# Mutations in a helical minibinder against a plant UBC core domain

A phenylalanine on a target helix was the most distinctive residue of the site, offering an aromatic surface beside several glutamates and near an aspartate-rich loop. The target was a UBC core domain-containing protein from Magnoliopsida, and the binder was a 73-residue design with two helices. All structures and outcomes below were computed, and remain unverified by experiment.

Target sequence: MTLGSSGSSVVVPRNFRLLEELEKGEKGIGDGTVSYGMDDGDDIYMRSWTGTIIGPYNTVHEGRIYQLKLFCDKDYPEKPPSVRFHSRINMTCVNHETGVVESKKFGLLANWQRRFTMEDILTQLKKEMAASHNRKLVQPPEGTHY

Starting binder sequence: SKLLKRLKEKLEYFEEIIEELKEIIEEYEKSGSGKEELEYFKRLYSPAQRFYKYLKKKFDKVEEEEEEEEKFQ

Predicted complex (target, then binder):
């Protein structure tokens, strides 16, 4: 394990970083409009996670509950998780056929740094829903999934 | 069962994480430096052990249920 440079950042191995994120998600994040937790399925290595975003006020997304899947592979956090919506959504960074958040269209994934977290991803996705180019896009029927 | 097998593997995985955590803490304590890092890793003990206990309870419950089903089949 190595220390960070001038910021005294601790370089934390994958498993401990994920334990930290697990506890943060369990205790709750901010106003509760984004949340996430580790999946209870066949996954052994803390790779499979589910996130939730409540659509922001004053947008076409308002009041909808979006479920997402995040997959933190063995190279996490050096590499970003794979992120996909399970709930259908029309927004520019999301592939409308698969629900995948396309890295080239989403800044955090395009310019990933190991200090970024699953909370950061969900929070920024919520902010993107309210962006001018997304806020009024015609949405698929509520409750539909990929 | 496949569920018990996966839960057992997950328990073993977390046992290894907890052991690695102990080794890291011991190394920092021996060096006498990196107090901020030492404190960080010490704080991870609680969540690691809590999740292990959760998994153990889940494993025990599933194991008990499967044993009861086998006795009445």
């Amino acid at each position: 394990m190595t220390l960070g440079s001038s910021g005294s950042s601790v370089v934390v191995p994958r498993n401990f970083r994920l334990l930290e994120e697990l506890e943060k998600g369990e205790k709750g994040i901010g106003d509760g409009t984004v949340s996430y937790g580790m999946d209870d399925g066949d996954d052994i290595y803390m790779r499979s996670w589910t996130g939730t975003i409540i659509g922001p006020y004053n947008t076409v997304h308002e009041g909808r509950i979006y479920q997402l899947k995040l997959f933190c592979d063995k190279d996490y956090p050096e590499k970003p998780p794979s992120v996909r919506f399970h709930s259908r959504i029309n927004m520019t960074c999301v592939n409308h056929e698969t629900g995948v958040v396309e890295s080239k269209k989403f800044g955090l994934l395009a310019n990933w740094q190991r200090r970024f977290t699953m909370e950061d991803i969900l929070t920024q996705l919520k902010k993107e829903m309210a962006a001018s180019h997304n806020r009024k896009l015609v949405q698929p029927p509520e409750g539909t999934h990929y | 069962s496949k569920l018990l097998k996966r839960l057992k593997e997950k328990l073993e995985y977390f046992e290894e994480i907890i052991e690695e955590l102990k080794e890291i803490i011991e190394e920092y304590e021996k060096s006498g430096s990196g107090k901020e890092e030492l404190e960080y890793f010490k704080r991870l003990y609680s969540p690691a052990q809590r999740f292990y206990k959760y998994l153990k309870k889940k494993f025990d419950k599933v194991e008990e249920e499967e044993e009861e089903e086998e006795k009445f089949q």

In the starting model, both binder helices met that phenylalanine, target Phe16. Helix 1 also ran along the target loop around Ile44, while helix 2 crossed target Leu19 to Glu26. Each variant was made from, and compared with, the best design so far, termed the parent. All mutations were in the binder.

## 1. p.Tyr13Phe/p.Phe41His

Binder Tyr13, on helix 1, hydrogen-bonded to target Asn15 and lay against Ile44, Tyr45 and Met46. Binder Phe41, on helix 2, touched target Met1 and Phe16. Once both were replaced, the binder was predicted to bind far more loosely, and the parent was kept. No reliable complex emerged. Losing a hydroxyl and making a hydrophobic contact more polar could each have contributed.

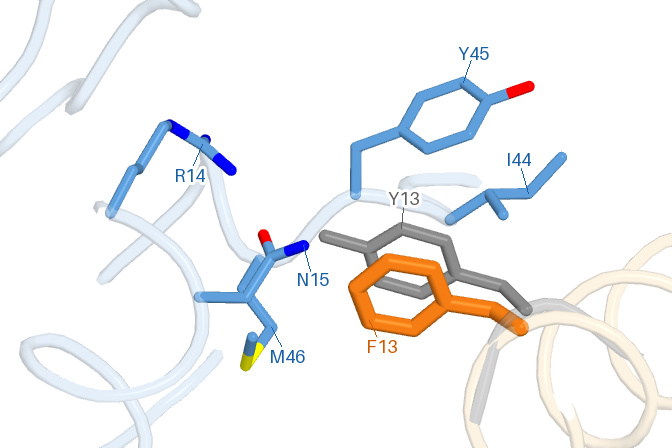
The p.Tyr13Phe mutation overlaid on the parent's pose, with the old side chain in gray, the new one in orange, and target Arg14, Asn15, Ile44, Tyr45 and Met46 in blue. Here and below, any dashes link polar atoms that lie close in one sampled model; some don't hold up in repeat predictions, and the text doesn't count them.

## 2. p.Arg6Ile

Binder Arg6, early in helix 1, touched target Asp42 without forming a salt bridge. Predicted affinity improved with isoleucine, and this variant became the parent. Ile6 kept the contact, while binder Lys10 gained a salt bridge to target Asp40 and binder Tyr13 a hydrogen bond to target Arg14. The benefit may have been indirect, through a small adjustment of the helix against the target.

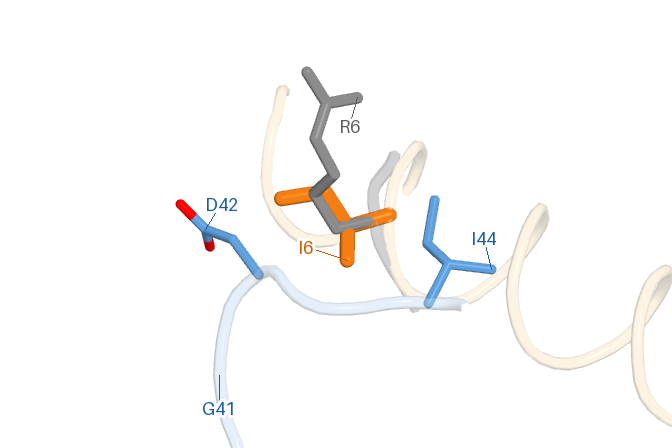
The p.Arg6Ile mutation beside target Gly41, Asp42 and Ile44.

## 3. p.Tyr40Trp

Binder Tyr40, on helix 2, touched target Val12 and Glu20 and hydrogen-bonded to the latter. The tryptophan variant underperformed the parent in predicted binding and was set aside. Trp40 kept those interactions and reached target Phe16, but binder Tyr13 lost its bond to target Arg14, and binder Glu37 left target Val10. In this background, accommodating the larger ring may have cost contacts elsewhere.

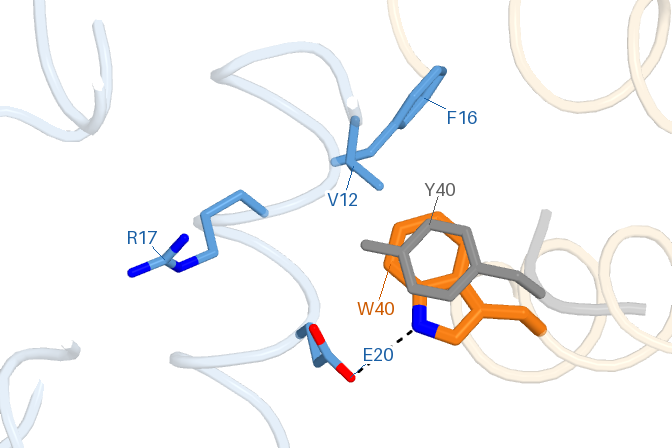
The p.Tyr40Trp mutation among target Val12, Phe16, Arg17 and Glu20.

## 4. p.Pro47Thr

Binder Pro47 sat within helix 2, against target Glu23. Taken alone, the threonine variant was expected to bind more tightly, and it became the parent. Thr47 additionally reached target Leu22, and binder Arg43 formed a salt bridge with target Glu23. Binder Tyr40 and Tyr54 gained contacts with target Gly4 and Asp40, respectively, although binder Lys10 lost its bonds to target Asp40 and Gly41, and binder Tyr13 its bond to target Arg14. Proline lacks the backbone amide hydrogen used in helical bonding, so its removal plausibly let helix 2 sit better.

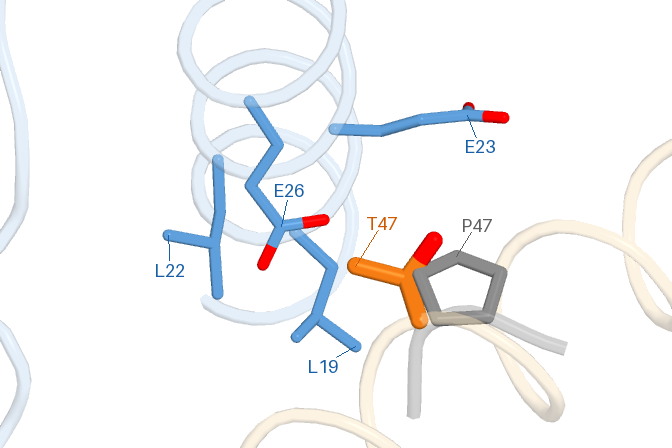
The p.Pro47Thr mutation facing target Leu19, Leu22, Glu23 and Glu26.

## 5. p.Tyr13Phe

This mutation removed only the hydroxyl of binder Tyr13, which still bonded to target Asn15 and lay against Ile44, Tyr45 and Met46. Introducing it lowered predicted binding sharply, so the parent remained. Phe13 touched the same residues without the hydrogen bond, while binder Tyr40 lost contact with target Gly4 and binder Lys58 its close packing with target Asp40. The hydroxyl probably helped position the binder in this background.

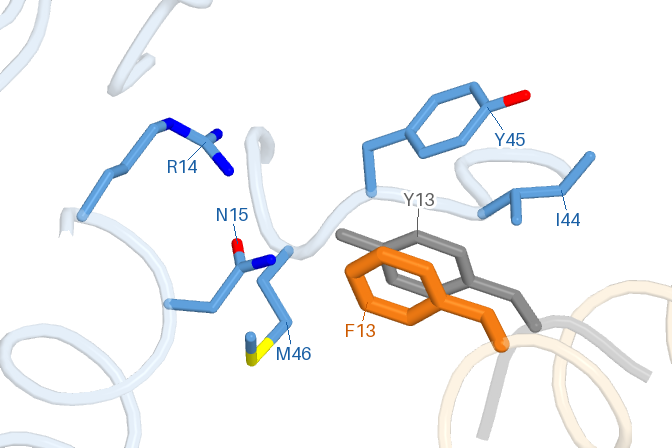
The p.Tyr13Phe mutation near target Asn15, Ile44, Tyr45 and Met46.

## 6. p.Lys2Arg/p.Tyr13Phe

Binder Lys2, at the start of helix 1, had no persistent target contact, whereas Tyr13 bridged target Asn15 and the Ile44 loop. With both mutations in place, the binder was modelled to bind more loosely, and neither was retained. The Asn15 hydrogen bond was again missing, but Arg2 formed a salt bridge with target Asp42, and binder Lys10 bonded to the target Gly41 backbone. The setback was smaller than in variant 5, suggesting partial compensation by the arginine.

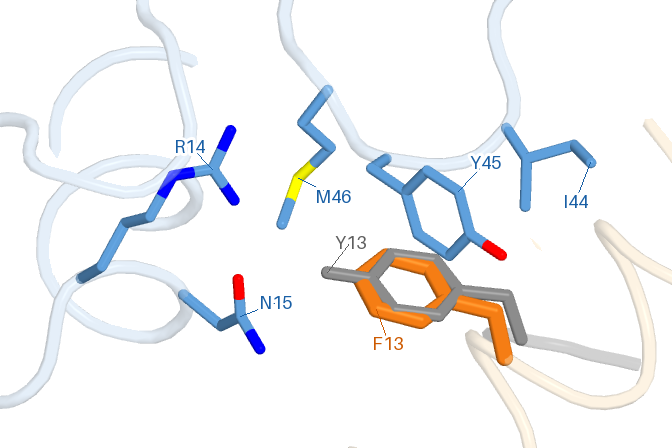
The p.Tyr13Phe mutation of variant 6 beside target Arg14, Asn15 and Ile44 to Met46.

## 7. p.Phe41Arg

In this parent, binder Phe41 rested against target Leu3 and Phe16. Predicted affinity worsened greatly with arginine, and the mutation was dropped. The binder could not be placed with confidence. A charged side chain was probably a poor partner for this hydrophobic patch.

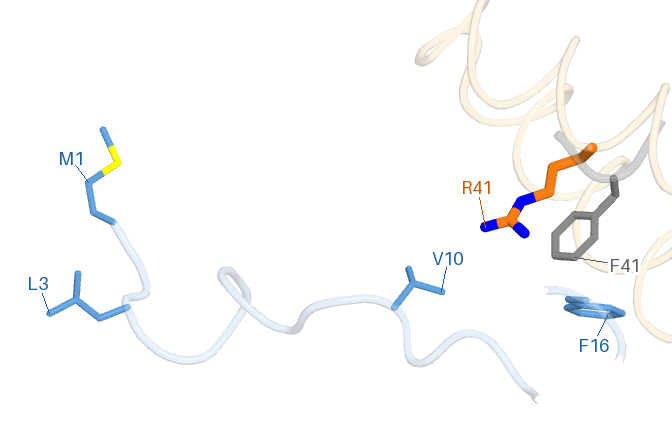
The p.Phe41Arg mutation with target Met1, Leu3, Val10 and Phe16.

## 8. p.Tyr13Phe/p.Phe41His

The pair from variant 1 recurred in the current parent, where binder Tyr13 engaged target Asn15 and the Ile44 loop, and binder Phe41 touched target Leu3 and Phe16. The variant fell far short of the parent in predicted binding and was discarded. Again there was no dependable binding geometry. Because p.Tyr13Phe alone had been very costly in this parent, the histidine's share remained unclear.

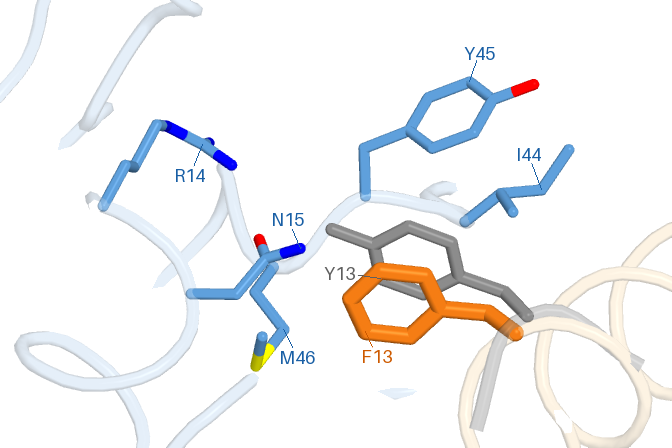
The p.Tyr13Phe mutation of variant 8 overlaid on the parent's pose, near target Asn15 and Ile44 to Met46.

## 9. p.Tyr13Gln

Glutamine replaced binder Tyr13, whose ring lay against target Ile44, Tyr45 and Met46 and whose hydroxyl bonded to Asn15. On its own, this change was expected to make binding much weaker, and the parent was retained. The model gave no trustworthy complex. Glutamine can form hydrogen bonds, but it presumably lacked the reach and flat surface of the aromatic side chain.

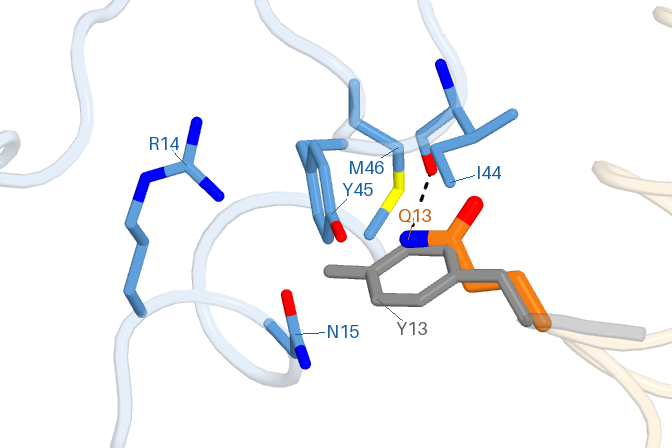
The p.Tyr13Gln mutation beside target Arg14, Asn15, Ile44, Tyr45 and Met46.

## 10. p.Tyr40Trp/p.Phe51Gln

Binder Tyr40 now touched target Leu3, Gly4 and Glu20, hydrogen-bonding to the last. Further along helix 2, binder Phe51 touched target Leu22 and Met38. Introducing both mutations raised predicted binding, and this variant became the parent.

Trp40 spread across target Met1, Leu3, Val12, Phe16 and Glu20 and kept the hydrogen bond, while Gln51 retained only target Met38. Binder Lys10 regained target Asp40 and exchanged a backbone bond to Asp43 for one to Gly41, and binder Tyr13 drew against target Asn15. Neither mutation could be credited alone. Given variant 3, tryptophan may have needed Gln51, the earlier Thr47, or both, to fit favorably.

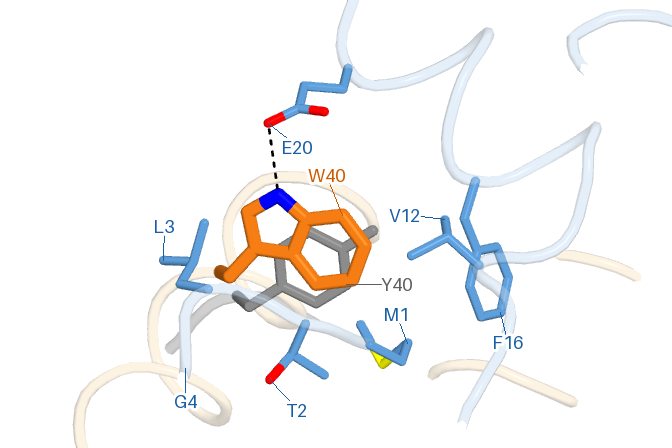
The p.Tyr40Trp mutation of variant 10 among target Met1, Leu3, Val12, Phe16 and Glu20.

## 11. p.Glu68Ala

Binder Glu68, near the end of helix 2, made no lasting target contact. Once it became alanine, the binder was predicted to bind about as before, and the parent was kept. Ala68 also stayed clear of the target, which probably explained the tolerance.

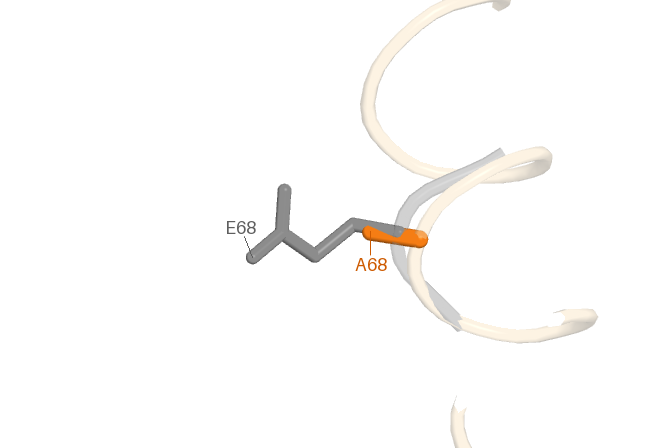
The p.Glu68Ala mutation, with no target residue close enough to be drawn.

## 12. p.Phe14Tyr

Binder Phe14, on helix 1, lay against target Met46. Predicted affinity was roughly maintained with tyrosine, which was not carried forward. The ring kept its contact, and the added hydroxyl found no target partner. A like-charge approach between binder Arg43 and target Lys27 disappeared without evident benefit.

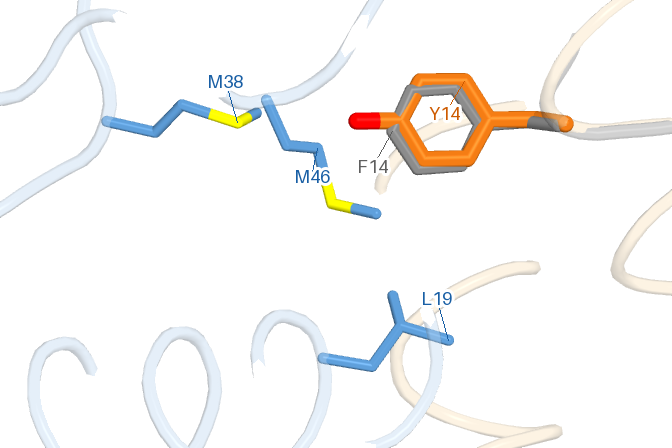
The p.Phe14Tyr mutation near target Leu19, Met38 and Met46.

## 13. p.Glu9Trp/p.Leu21Phe

On helix 1, binder Glu9 touched target Ile44, and binder Leu21 touched target Phe16. The double variant greatly underperformed the parent in predicted binding and was rejected. No convincing docked arrangement resulted. Either larger side chain might have crowded the interface, but their effects were not separated.

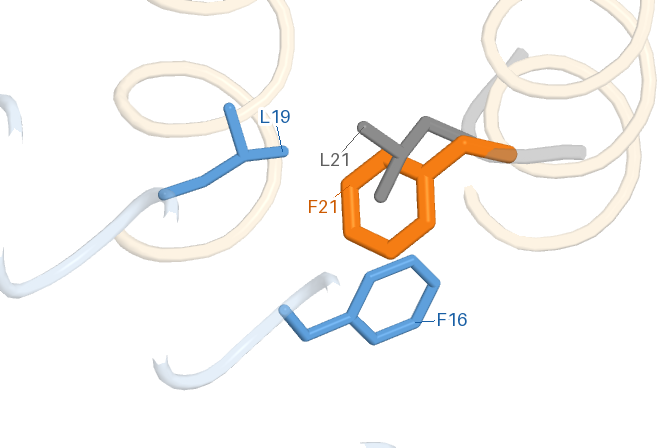
The p.Leu21Phe mutation overlaid on the parent's pose, beside target Phe16 and Leu19.

## 14. p.Glu36Met

Binder Glu36, early in helix 2, had no stable partner on the target. By itself, the methionine variant was expected to bind about as tightly as the parent, which stayed in place. Met36 found no stable partner either, so its hydrophobic surface apparently went unused.

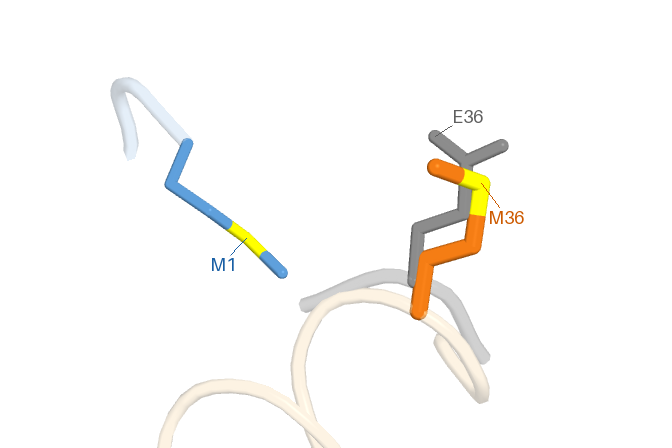
The p.Glu36Met mutation near target Met1.

## 15. p.Lys58Glu

Binder Lys58, on helix 2, formed a salt bridge with target Asp40. Reversing its charge left predicted binding essentially intact, and the parent was retained. Glu58 made no consistent target contact. Binder Lys10 traded its own salt bridge with target Asp40 for a bond to that residue's backbone, and binder Trp40 lost target Met1. These salt bridges probably contributed little overall, as is common for pairs exposed to water.

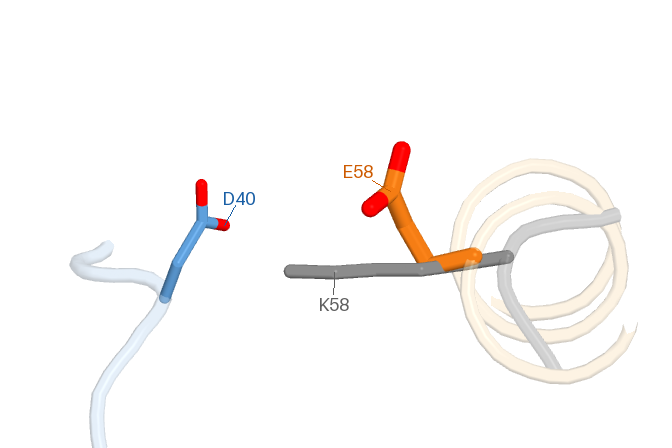
The p.Lys58Glu mutation near target Asp40.

## 16. p.Glu9Gly/p.Tyr13Phe

Binder Glu9 and Tyr13, one helical turn apart, both touched target Ile44; Tyr13 also engaged target Asn15, Tyr45 and Met46. With both replaced, the binder was predicted to bind much as before, and the parent was unchanged. Gly9 only grazed target Ile44, and Phe13 kept the ring contacts without the hydrogen bond. The hydroxyl was therefore not always required. Gly9 or the mutations from variant 10 may have offset its loss, but the contacts did not show how.

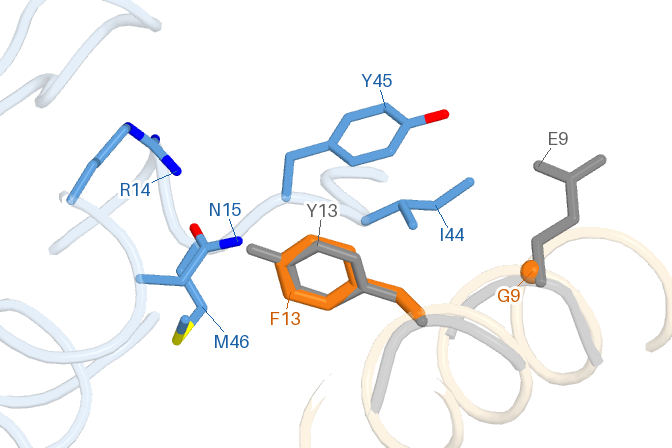
The p.Glu9Gly/p.Tyr13Phe mutations with target Arg14, Asn15 and Ile44 to Met46.

## 17. p.Lys10Tyr

Binder Lys10, on helix 1, formed a salt bridge with target Asp40, bonded to the Gly41 backbone and touched Ile44. Predicted affinity worsened markedly with tyrosine, and the mutation was not kept. Tyr10 touched target Asp43 and Ile44 but made neither polar interaction. Binder Ile6 also left target Asp42, and binder Tyr13 lost target Asn15. Since variant 15 tolerated losing the salt bridge, the likelier cause was a bulky ring displacing helix 1.

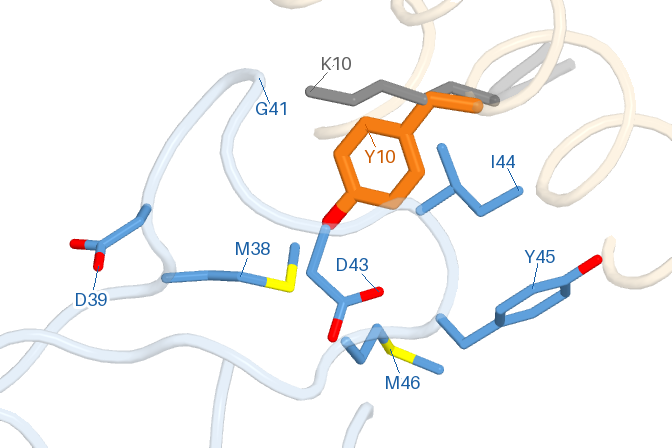
The p.Lys10Tyr mutation against the target segment from Met38 to Met46, including Gly41, Asp43 and Ile44.

## Final design and preferences of the site

Variant 10 was the best design, carrying p.Arg6Ile/p.Tyr40Trp/p.Pro47Thr/p.Phe51Gln. It was predicted to bind far better than the starting design, with a confidently modelled interface.

Final binder sequence: SKLLKILKEKLEYFEEIIEELKEIIEEYEKSGSGKEELEWFKRLYSTAQRQYKYLKKKFDKVEEEEEEEEKFQ

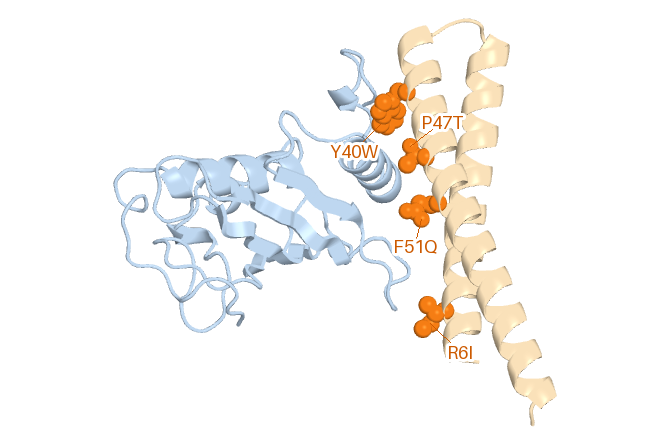
The final complex, with the target in pale blue, the binder in pale orange and the side chains that differ from the start as orange spheres.

The predictions favored a largely hydrophobic cover for target Phe16, with binder Leu21, Ile24, Trp40, Phe41 and Leu44. Position 41 suited phenylalanine over arginine. Position 40 held an aromatic hydrogen-bond donor for target Glu20, although tryptophan was favored only alongside Thr47 and Gln51. Threonine was preferred to proline at position 47, where helix 2 met target Leu19, Leu22 and Glu23. Binder Arg43 and Arg50 paired with target Glu23 and Glu26 but were not varied.

On helix 1, the predictions favored isoleucine over arginine at position 6, a slender, positively charged lysine facing the acidic loop at position 10, and an aromatic ring at position 13. Tyrosine was the safest choice there, although the value of its bond to target Asn15 depended on the background. The changes tried at binder positions 14, 36, 58 and 68 mattered little. The predictions argued most strongly against a positive charge at position 41, a bulky ring at position 10, loss of the ring at position 13, and enlarging positions 9 and 21 together.